# Mutations at the interface of a minibinder and a LysM domain-containing protein

The target is a LysM domain-containing protein from Lachnospiraceae, and the sequence used here may be only one domain of it. The site consists mostly of loops and strands near its C-terminus, together with helix and loop residues from earlier in the chain.

Target sequence: MVESIIYTVQEGDTLWKVAEKYFGSGIYWEQIYQDNLTTISNPDRIYAGQVIVINLTSINNQEEERDPNLTYYTVKPGDSLWRIALQFYGNGRYWRKINQANDNIPDPKYIYEGQVIIIPDI

The binder is a 65-residue minibinder with two helices joined by a loop.

Starting binder sequence: SKKKEEKERRERRISVIKNHIRILESKLSKLASGPKSKRSRNRFALYTLMLKAPKKALAKEKAKQ

Folding the sequences together gives this model.
Amino acid sequence: MVESIIYTVQEGDTLWKVAEKYFGSGIYWEQIYQDNLTTISNPDRIYAGQVIVINLTSINNQEEERDPNLTYYTVKPGDSLWRIALQFYGNGRYWRKINQANDNIPDPKYIYEGQVIIIPDI
Amino acid sequence: SKKKEEKERRERRISVIKNHIRILESKLSKLASGPKSKRSRNRFALYTLMLKAPKKALAKEKAKQ
């Protein structure tokens, strides 16, 4: 069963913005592109007045949108970057490599349960 | 006092969590308004995922007030 709408592109739209509007996140832009391959030749160039289909039925392989070559780790209670570095590299002093790969962390001494971080190759 | 120290620690945690949210939202806003590429899309997905934990942590800390 397919639920879809017909959307007319507005000035300043990108597939990312349209995905955010209809799916709550821009990461679903590729599903819109895949559903409109006959009309969108370059997903980075959509134009005001262009008509596209937005398929609302089922989205949600967020894993397909992630970089499959990255190692992701979910922080557990009691973790620190030092302890995580010990776990992955055998030496806690490499915590700085983890911190460098995660430039969104404002304070490396304070991480919390559930936080997702990248574990870089060293 | 113990109560004063606990309040100060909570305020510090809230400040760090708010800063983390602000950084992630800034990165997402920048990606949303910039050129789209595979790397940009992957980073947007990653930061969106990363934003879940600090928002949950902030809500938890505010519920203790």

All structures and binding outcomes described here are computed, and none is an experimental measurement. Each variant is made from the incumbent, the best design up to that point, and compared with it.

## The two binder helices and their connecting loop

The first variant is K36E+R41K+A53S+P54I. In the starting binder, Lys36 rests on target Trp29, and Arg41 grazes target Ile27 and Glu65. Further along helix 2, Ala53 sits against target Tyr112, Gly114 and Gln115, and Pro54 against Tyr112. Following these mutations, the complex is predicted to be far less stable. The variant cannot be placed reliably on the target, and no single mutation can be blamed.

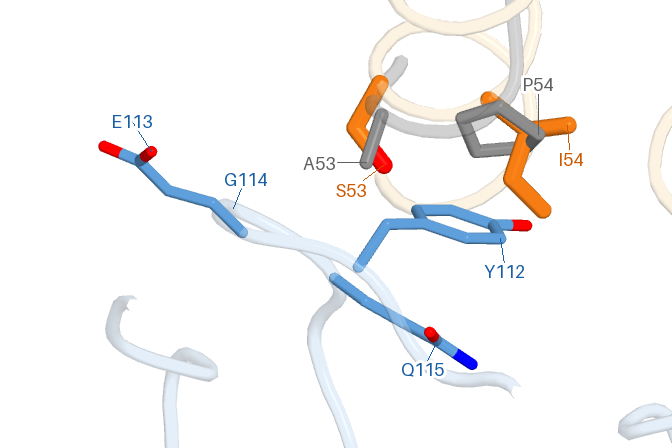
A53S+P54I overlaid on the earlier pose near target Tyr112, Gly114 and Gln115, with old side chains gray, new ones orange and target residues blue. Only one of the repeated predictions is pictured each time, with dashes for its possible hydrogen bonds; only those that persist from model to model count as bonds in the text.

H20E replaces a helix 1 histidine that hydrogen-bonds to target Tyr112 and Asn104, including the Asn104 backbone, and lies against Pro106 and Gln115. The model output is impaired binding. The glutamate's position is uncertain, but at neutral pH it lacks the hydrogen-bond donor of histidine, which may matter in this setting.

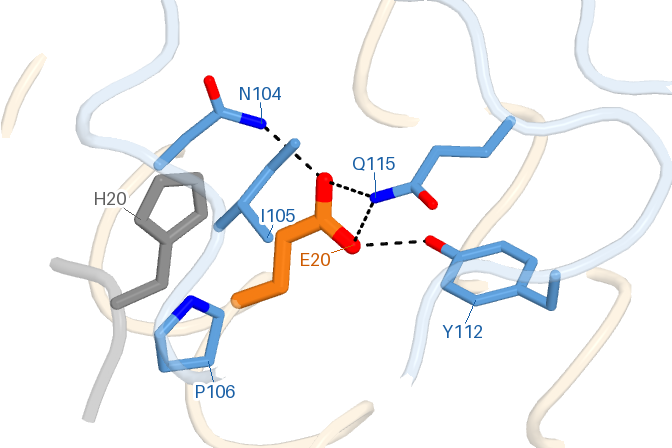
H20E beside target Asn104, Pro106, Tyr112 and Gln115.

H20R puts arginine in place of the same histidine, between target Asn104 and Tyr112. This variant is predicted to bind far less strongly than the incumbent, and no dependable binding geometry emerges. Arginine can donate hydrogen bonds, so its length or charge may be the difficulty.

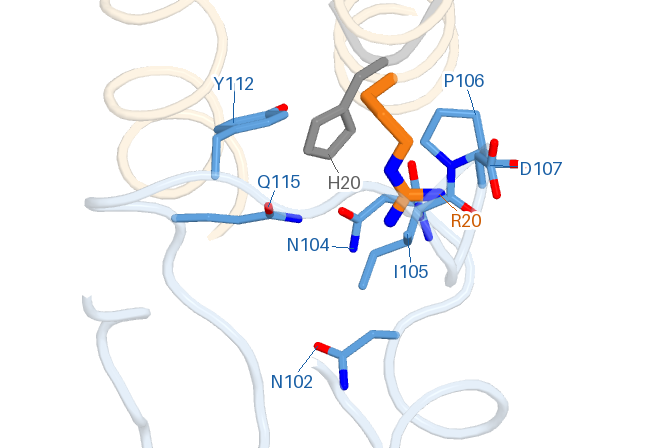
H20R overlaid on the earlier pose, with target Asn104, Pro106, Tyr112 and Gln115.

H20F+R41Y+N42R+M50R changes that histidine along with three helix 2 residues. Binder Arg41 lies at the edge of target Ile27 and Glu65, Asn42 contacts target Asp67, and Met50 covers target Val116 and Ile118. With these mutations introduced, computed affinity falls sharply, and the binding mode is unresolved. Removing hydrogen bonds at position 20 and bringing a charge to a nonpolar strand are both plausible costs, but they cannot be separated.

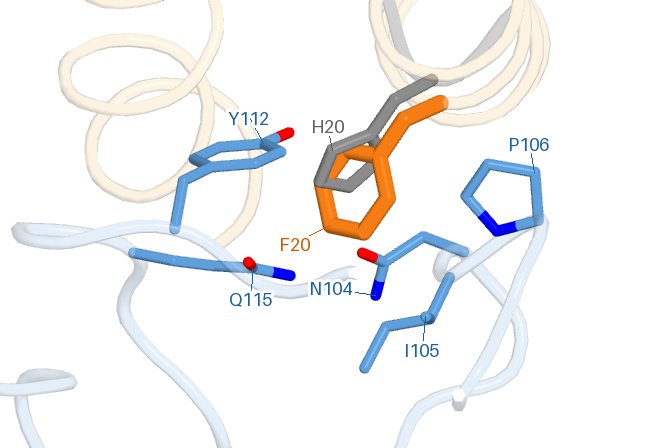
H20F overlaid on the earlier pose, with target Asn104, Pro106, Tyr112 and Gln115.

A57G removes a helix 2 methyl group that only brushes target Tyr112. For this variant, predicted affinity falls relative to the incumbent. No reliable structure of the complex is available to explain this, although glycine's flexibility could loosen the helix.

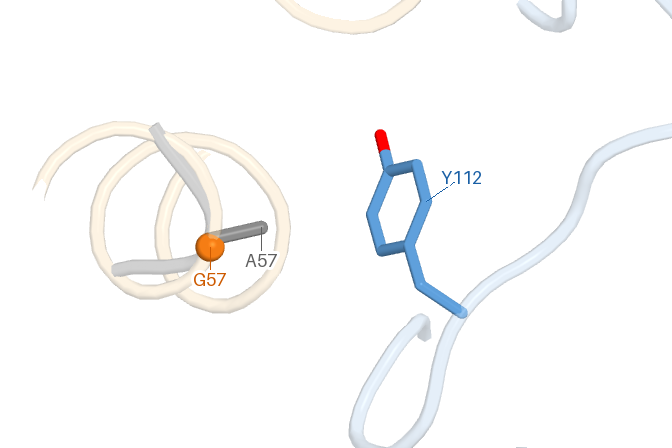
A57G overlaid on the earlier pose beside target Tyr112.

K36R exchanges the binder's loop lysine, which rests on target Trp29, for arginine. Following K36R, the modelled complex is about equally stable, and the starting design remains the incumbent. The arginine only skims target Glu30 and Gln31, suggesting that the lysine's contact with Trp29 contributes little.

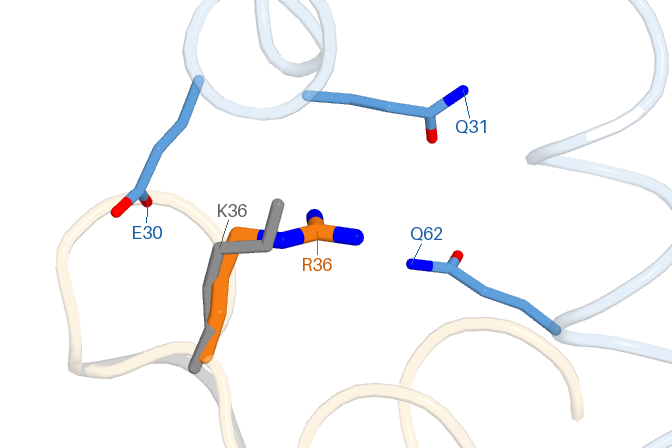
K36R near target Glu30, Gln31 and Gln62, with the old binder overlaid on the new pose.

## Binder helix 1 and the target loop from Asp103 to Tyr112

I17A trims a binder isoleucine that leans on target Tyr110. The model output is improved binding, and I17A is carried forward. Ala17 makes only marginal contact with target Tyr112, but the interface adjusts around it. Binder Arg12 takes over from Arg13 on target Tyr110, binder Glu25 hydrogen-bonds to target Ser25, and binder Lys36 forms a salt bridge with target Glu30. Binder Met50 and Ala53 lose contact with target Ile118 and Gly114, respectively. Removing the branched side chain may let the helices settle more favorably.

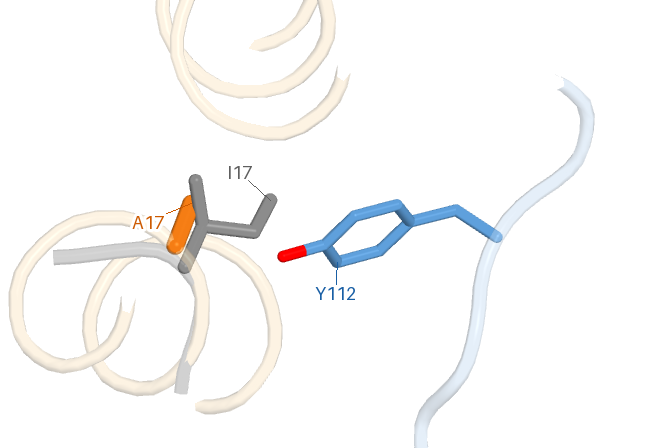
I17A beside target Tyr112, with the old binder overlaid on the new pose.

H20E is next made in the Ala17 incumbent, where binder His20 hydrogen-bonds to target Asn104 and Tyr112 and touches Pro106 and Gln115. The variant is expected to bind far less strongly than the incumbent. Its placement is too uncertain to assign contacts, but this background may offer little compensation for partly burying a carboxylate.

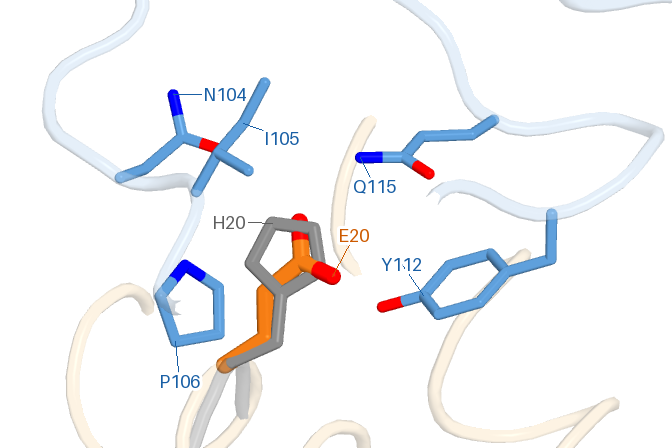
H20E overlaid on the earlier pose, with target Asn104, Pro106, Tyr112 and Gln115.

I23F puts an aromatic ring where binder Ile23 fits against target Asn104 and Pro106. With I23F introduced, predicted affinity falls steeply. The model settles on no trustworthy arrangement, possibly because the ring is too large to sit against this stretch of loop.

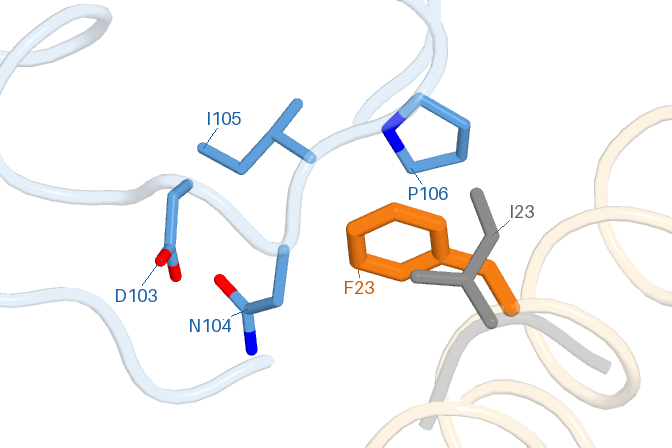
I23F beside target Asp103, Asn104, Ile105 and Pro106.

I23L replaces the same isoleucine, on target Asn104 and Pro106, with its isomer. For this variant, computed affinity falls relative to the incumbent. Leu23 reaches both target residues, while the hydrogen bond from binder Glu25 to target Ser25 disappears. Together with I23F, this suggests that side-chain shape matters here in addition to hydrophobicity.

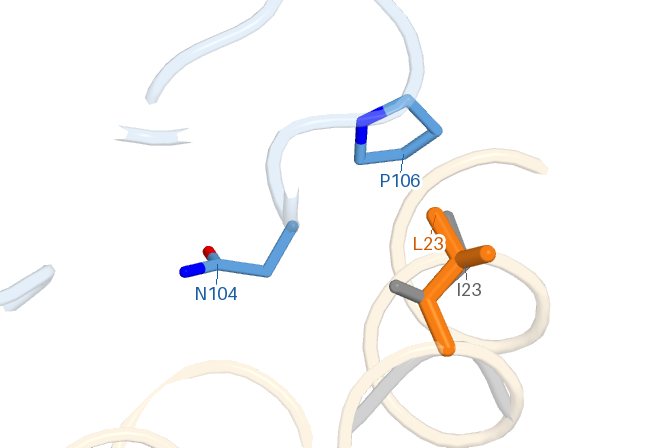
I23L with target Asn104 and Pro106, the old binder overlaid on the new pose.

## Both binder helices around target Tyr112

P54A replaces a proline within binder helix 2 that lies against target Tyr112. Following P54A, the complex is predicted to be far more stable, and the mutation joins I17A in the incumbent. Ala54 itself scarcely reaches Tyr112, but binder Ala17 now rests on that ring. Target Asp103 gains a salt bridge from binder Arg43 and a hydrogen bond from binder Tyr47. Binder Lys36 loses its bridge to target Glu30, and binder Phe44 leaves target Tyr28 and Gln62. Proline interrupts helical hydrogen bonding, so alanine probably allows a more regular helix that presents its other side chains better.

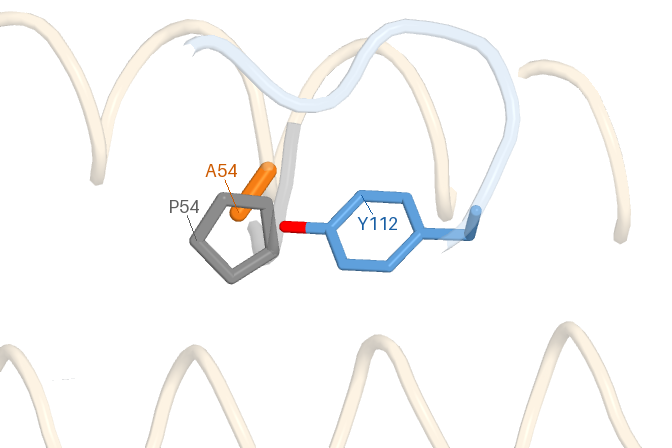
P54A beside target Tyr112.

R13N+H20E+A45K+K62E alters both helices. In the incumbent, Arg13 and Lys62 have no persistent target contact, and Ala45 grazes target Glu65. His20 hydrogen-bonds to target Asn104 and Tyr112 and touches Gln115. The model output is improved binding, and all four mutations are carried forward.

Binder Glu20 now hydrogen-bonds to target Asn104, Tyr112 and Gln115 and lies against Pro106. Asn13 meets target Tyr112, Lys45 forms salt bridges with target Glu30 and Glu65, and Glu62 finds no lasting partner. Binder Arg41, Leu49 and Ala57 gain contacts with target Trp29, Glu64 and Gly114, respectively, while binder Lys27 leaves target Asn104 and Arg43 loses its bridge to target Asp103. Since H20E alone lowers predicted binding in both earlier backgrounds, glutamate's fit appears to depend on P54A, the accompanying mutations, or both. Lys45 suits its acidic neighbors, but the gain cannot be assigned to any one mutation.

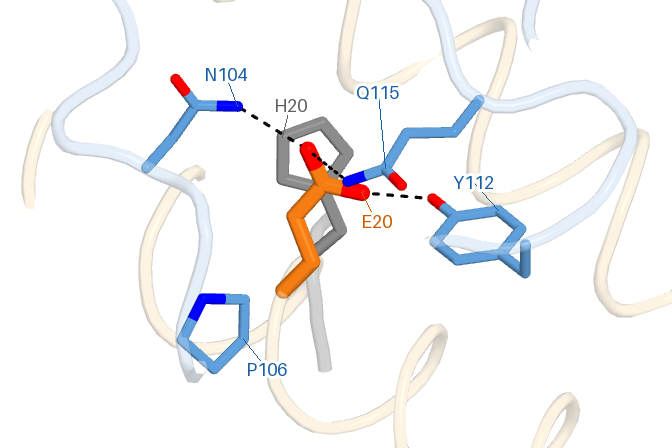
H20E among target Asn104, Pro106, Tyr112 and Gln115.

V16P replaces a helix 1 valine that spans target Tyr110 and Tyr112. The variant is predicted to bind less strongly than the incumbent. Pro16 keeps only Tyr110, and binder Asn13, Arg41 and Phe44 lose their respective contacts with target Tyr112, Trp29 and Trp16. Proline probably distorts the helix, with effects that reach across the interface.

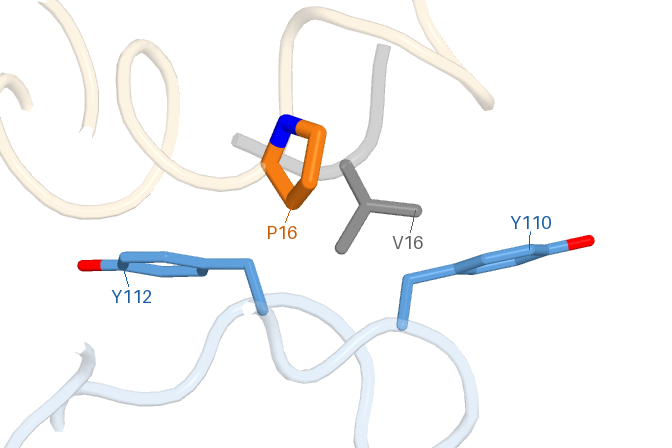
V16P beside target Tyr110 and Tyr112.

A17Q lengthens the binder alanine that rests on target Tyr112. With A17Q introduced, modelled affinity holds roughly steady, and the incumbent keeps alanine. Gln17 still contacts Tyr112, and binder Glu20 gains packing against target Asn104. This may be offset by the contacts that binder Asn13, Lys45 and Ala57 lose with target Tyr112, Glu30 and Gly114, respectively. Tolerance of glutamine suggests that isoleucine's drawback here is its branching near the backbone more than its size.

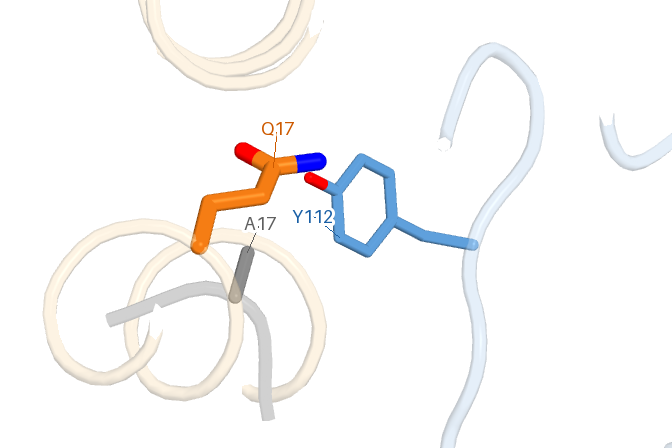
A17Q beside target Tyr112.

V16Y places tyrosine where binder Val16 touches target Tyr110 and Tyr112. For this variant, predicted affinity falls relative to the incumbent. Tyr16 retains both partners, binder Arg9 and Asn13 reach target Glu113, and binder Lys27 regains target Asn104. However, binder Arg12 leaves target Tyr110, and binder Asn19 and Glu20 both leave target Pro106. The larger ring may lift helix 1 away from that proline.

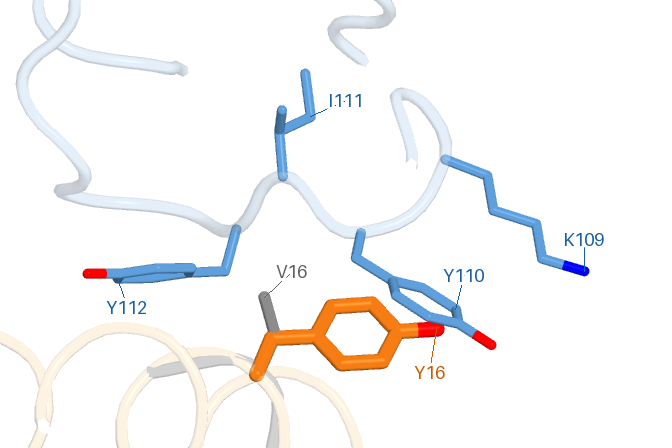
V16Y near target Tyr110 and Tyr112, with the old binder overlaid on the new pose.

## The target's tryptophan flank and polar center

F44Y adds a hydroxyl to a helix 2 phenylalanine that lies on target Trp16. Following F44Y, the computed complex is about as stable as before, and the mutation is not retained. Tyr44 keeps Trp16, reaches target Ile27 and Trp29, and hydrogen-bonds to the backbone of target Gly26. These contacts bring no clear benefit, perhaps because they only repay the cost of removing water from the hydroxyl.

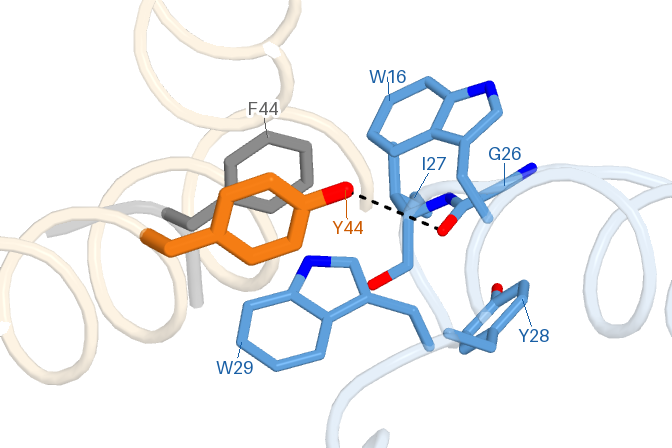
F44Y with target Trp16, Gly26, Ile27 and Trp29.

E20T shortens the binder side chain that hydrogen-bonds to target Asn104, Tyr112 and Gln115 and touches Pro106. The model output is severely impaired binding. Thr20 makes only glancing contact with these residues, and the hydrogen bonds are gone. Binder Lys36 picks up target Trp29 and Asp44, while binder Arg41 leaves Trp29 and binder Lys52 loses its salt bridge with target Glu64. Threonine is polar, but apparently too short to join the central network.

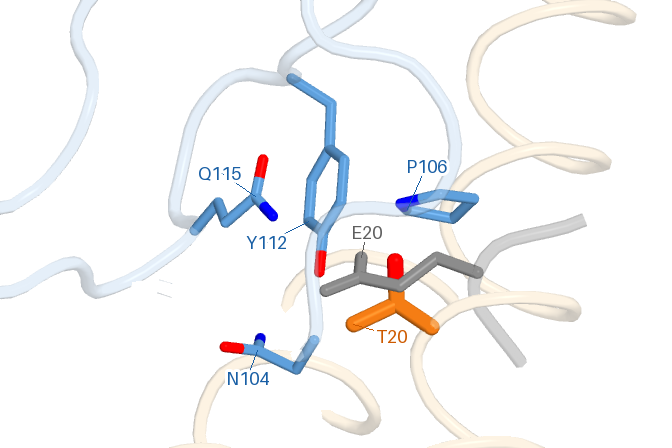
E20T among target Asn104, Pro106, Tyr112 and Gln115.

R41I replaces the helix 2 arginine that lies against target Trp29. The variant is predicted to bind about as strongly as the incumbent, which stays unchanged. Ile41 has no consistent target contact, and binder Leu49 and Lys52 lose, respectively, packing and a salt bridge with target Glu64. These interactions therefore seem to contribute little.

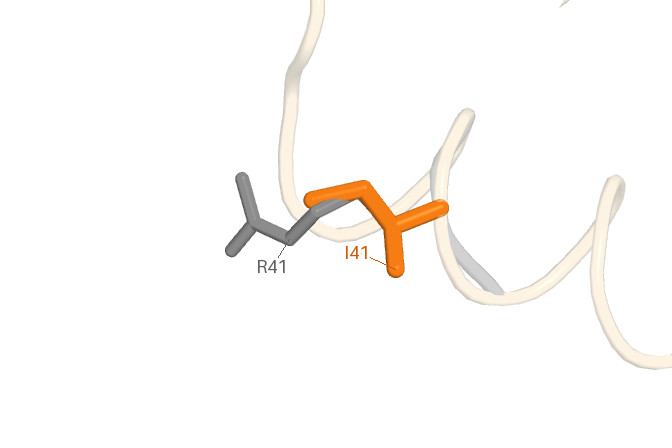
R41I with the old binder overlaid on the new pose and no target residue close enough to draw.

## The whole interface

The best design overall is R13N+I17A+H20E+A45K+P54A+K62E. It is predicted to bind far better than the starting design, and its interface is modelled with confidence.

Final binder sequence: SKKKEEKERRERNISVAKNEIRILESKLSKLASGPKSKRSRNRFKLYTLMLKAAKKALAKEEAKQ

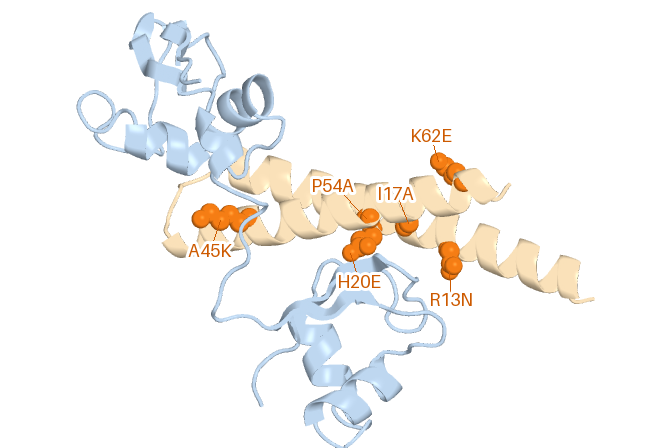
The final complex, with the target pale blue, the binder pale orange and side chains that differ from the start shown as orange spheres.

The predictions favor a binder whose first helix fits closely along the target loop from Asp103 to Tyr112. Binder position 20 needs a side chain that can reach and hydrogen-bond to target Asn104 and Tyr112. Histidine serves in the earlier backgrounds, whereas glutamate is accommodated only alongside other mutations. Isoleucine is preferred at position 23, against target Asn104 and Pro106, and a compact valine at position 16, against target Tyr110 and Tyr112. At position 17, alanine is favored over isoleucine, and glutamine does about as well as alanine.

On binder helix 2, the predictions favor helix-forming alanine at positions 54 and 57. Binder Leu46, Leu49, Met50 and Ala53 form a nonpolar face over target Tyr72 and Val116 to Ile118. Lysines at binder positions 27, 45, 52 and 60 pair with the target's surrounding acidic residues. Neither group is tested one residue at a time, so individual contributions are uncertain. Binder positions 36, 41 and 44 tolerate the single mutations tried, without clear gain.

The computed results argue against proline at binder position 16 or 54, glycine at 57, aromatic bulk at 16 or 23, leucine at 23, and arginine or threonine at 20. Overall, they favor regular helices and a precise central fit over added contacts at the rim.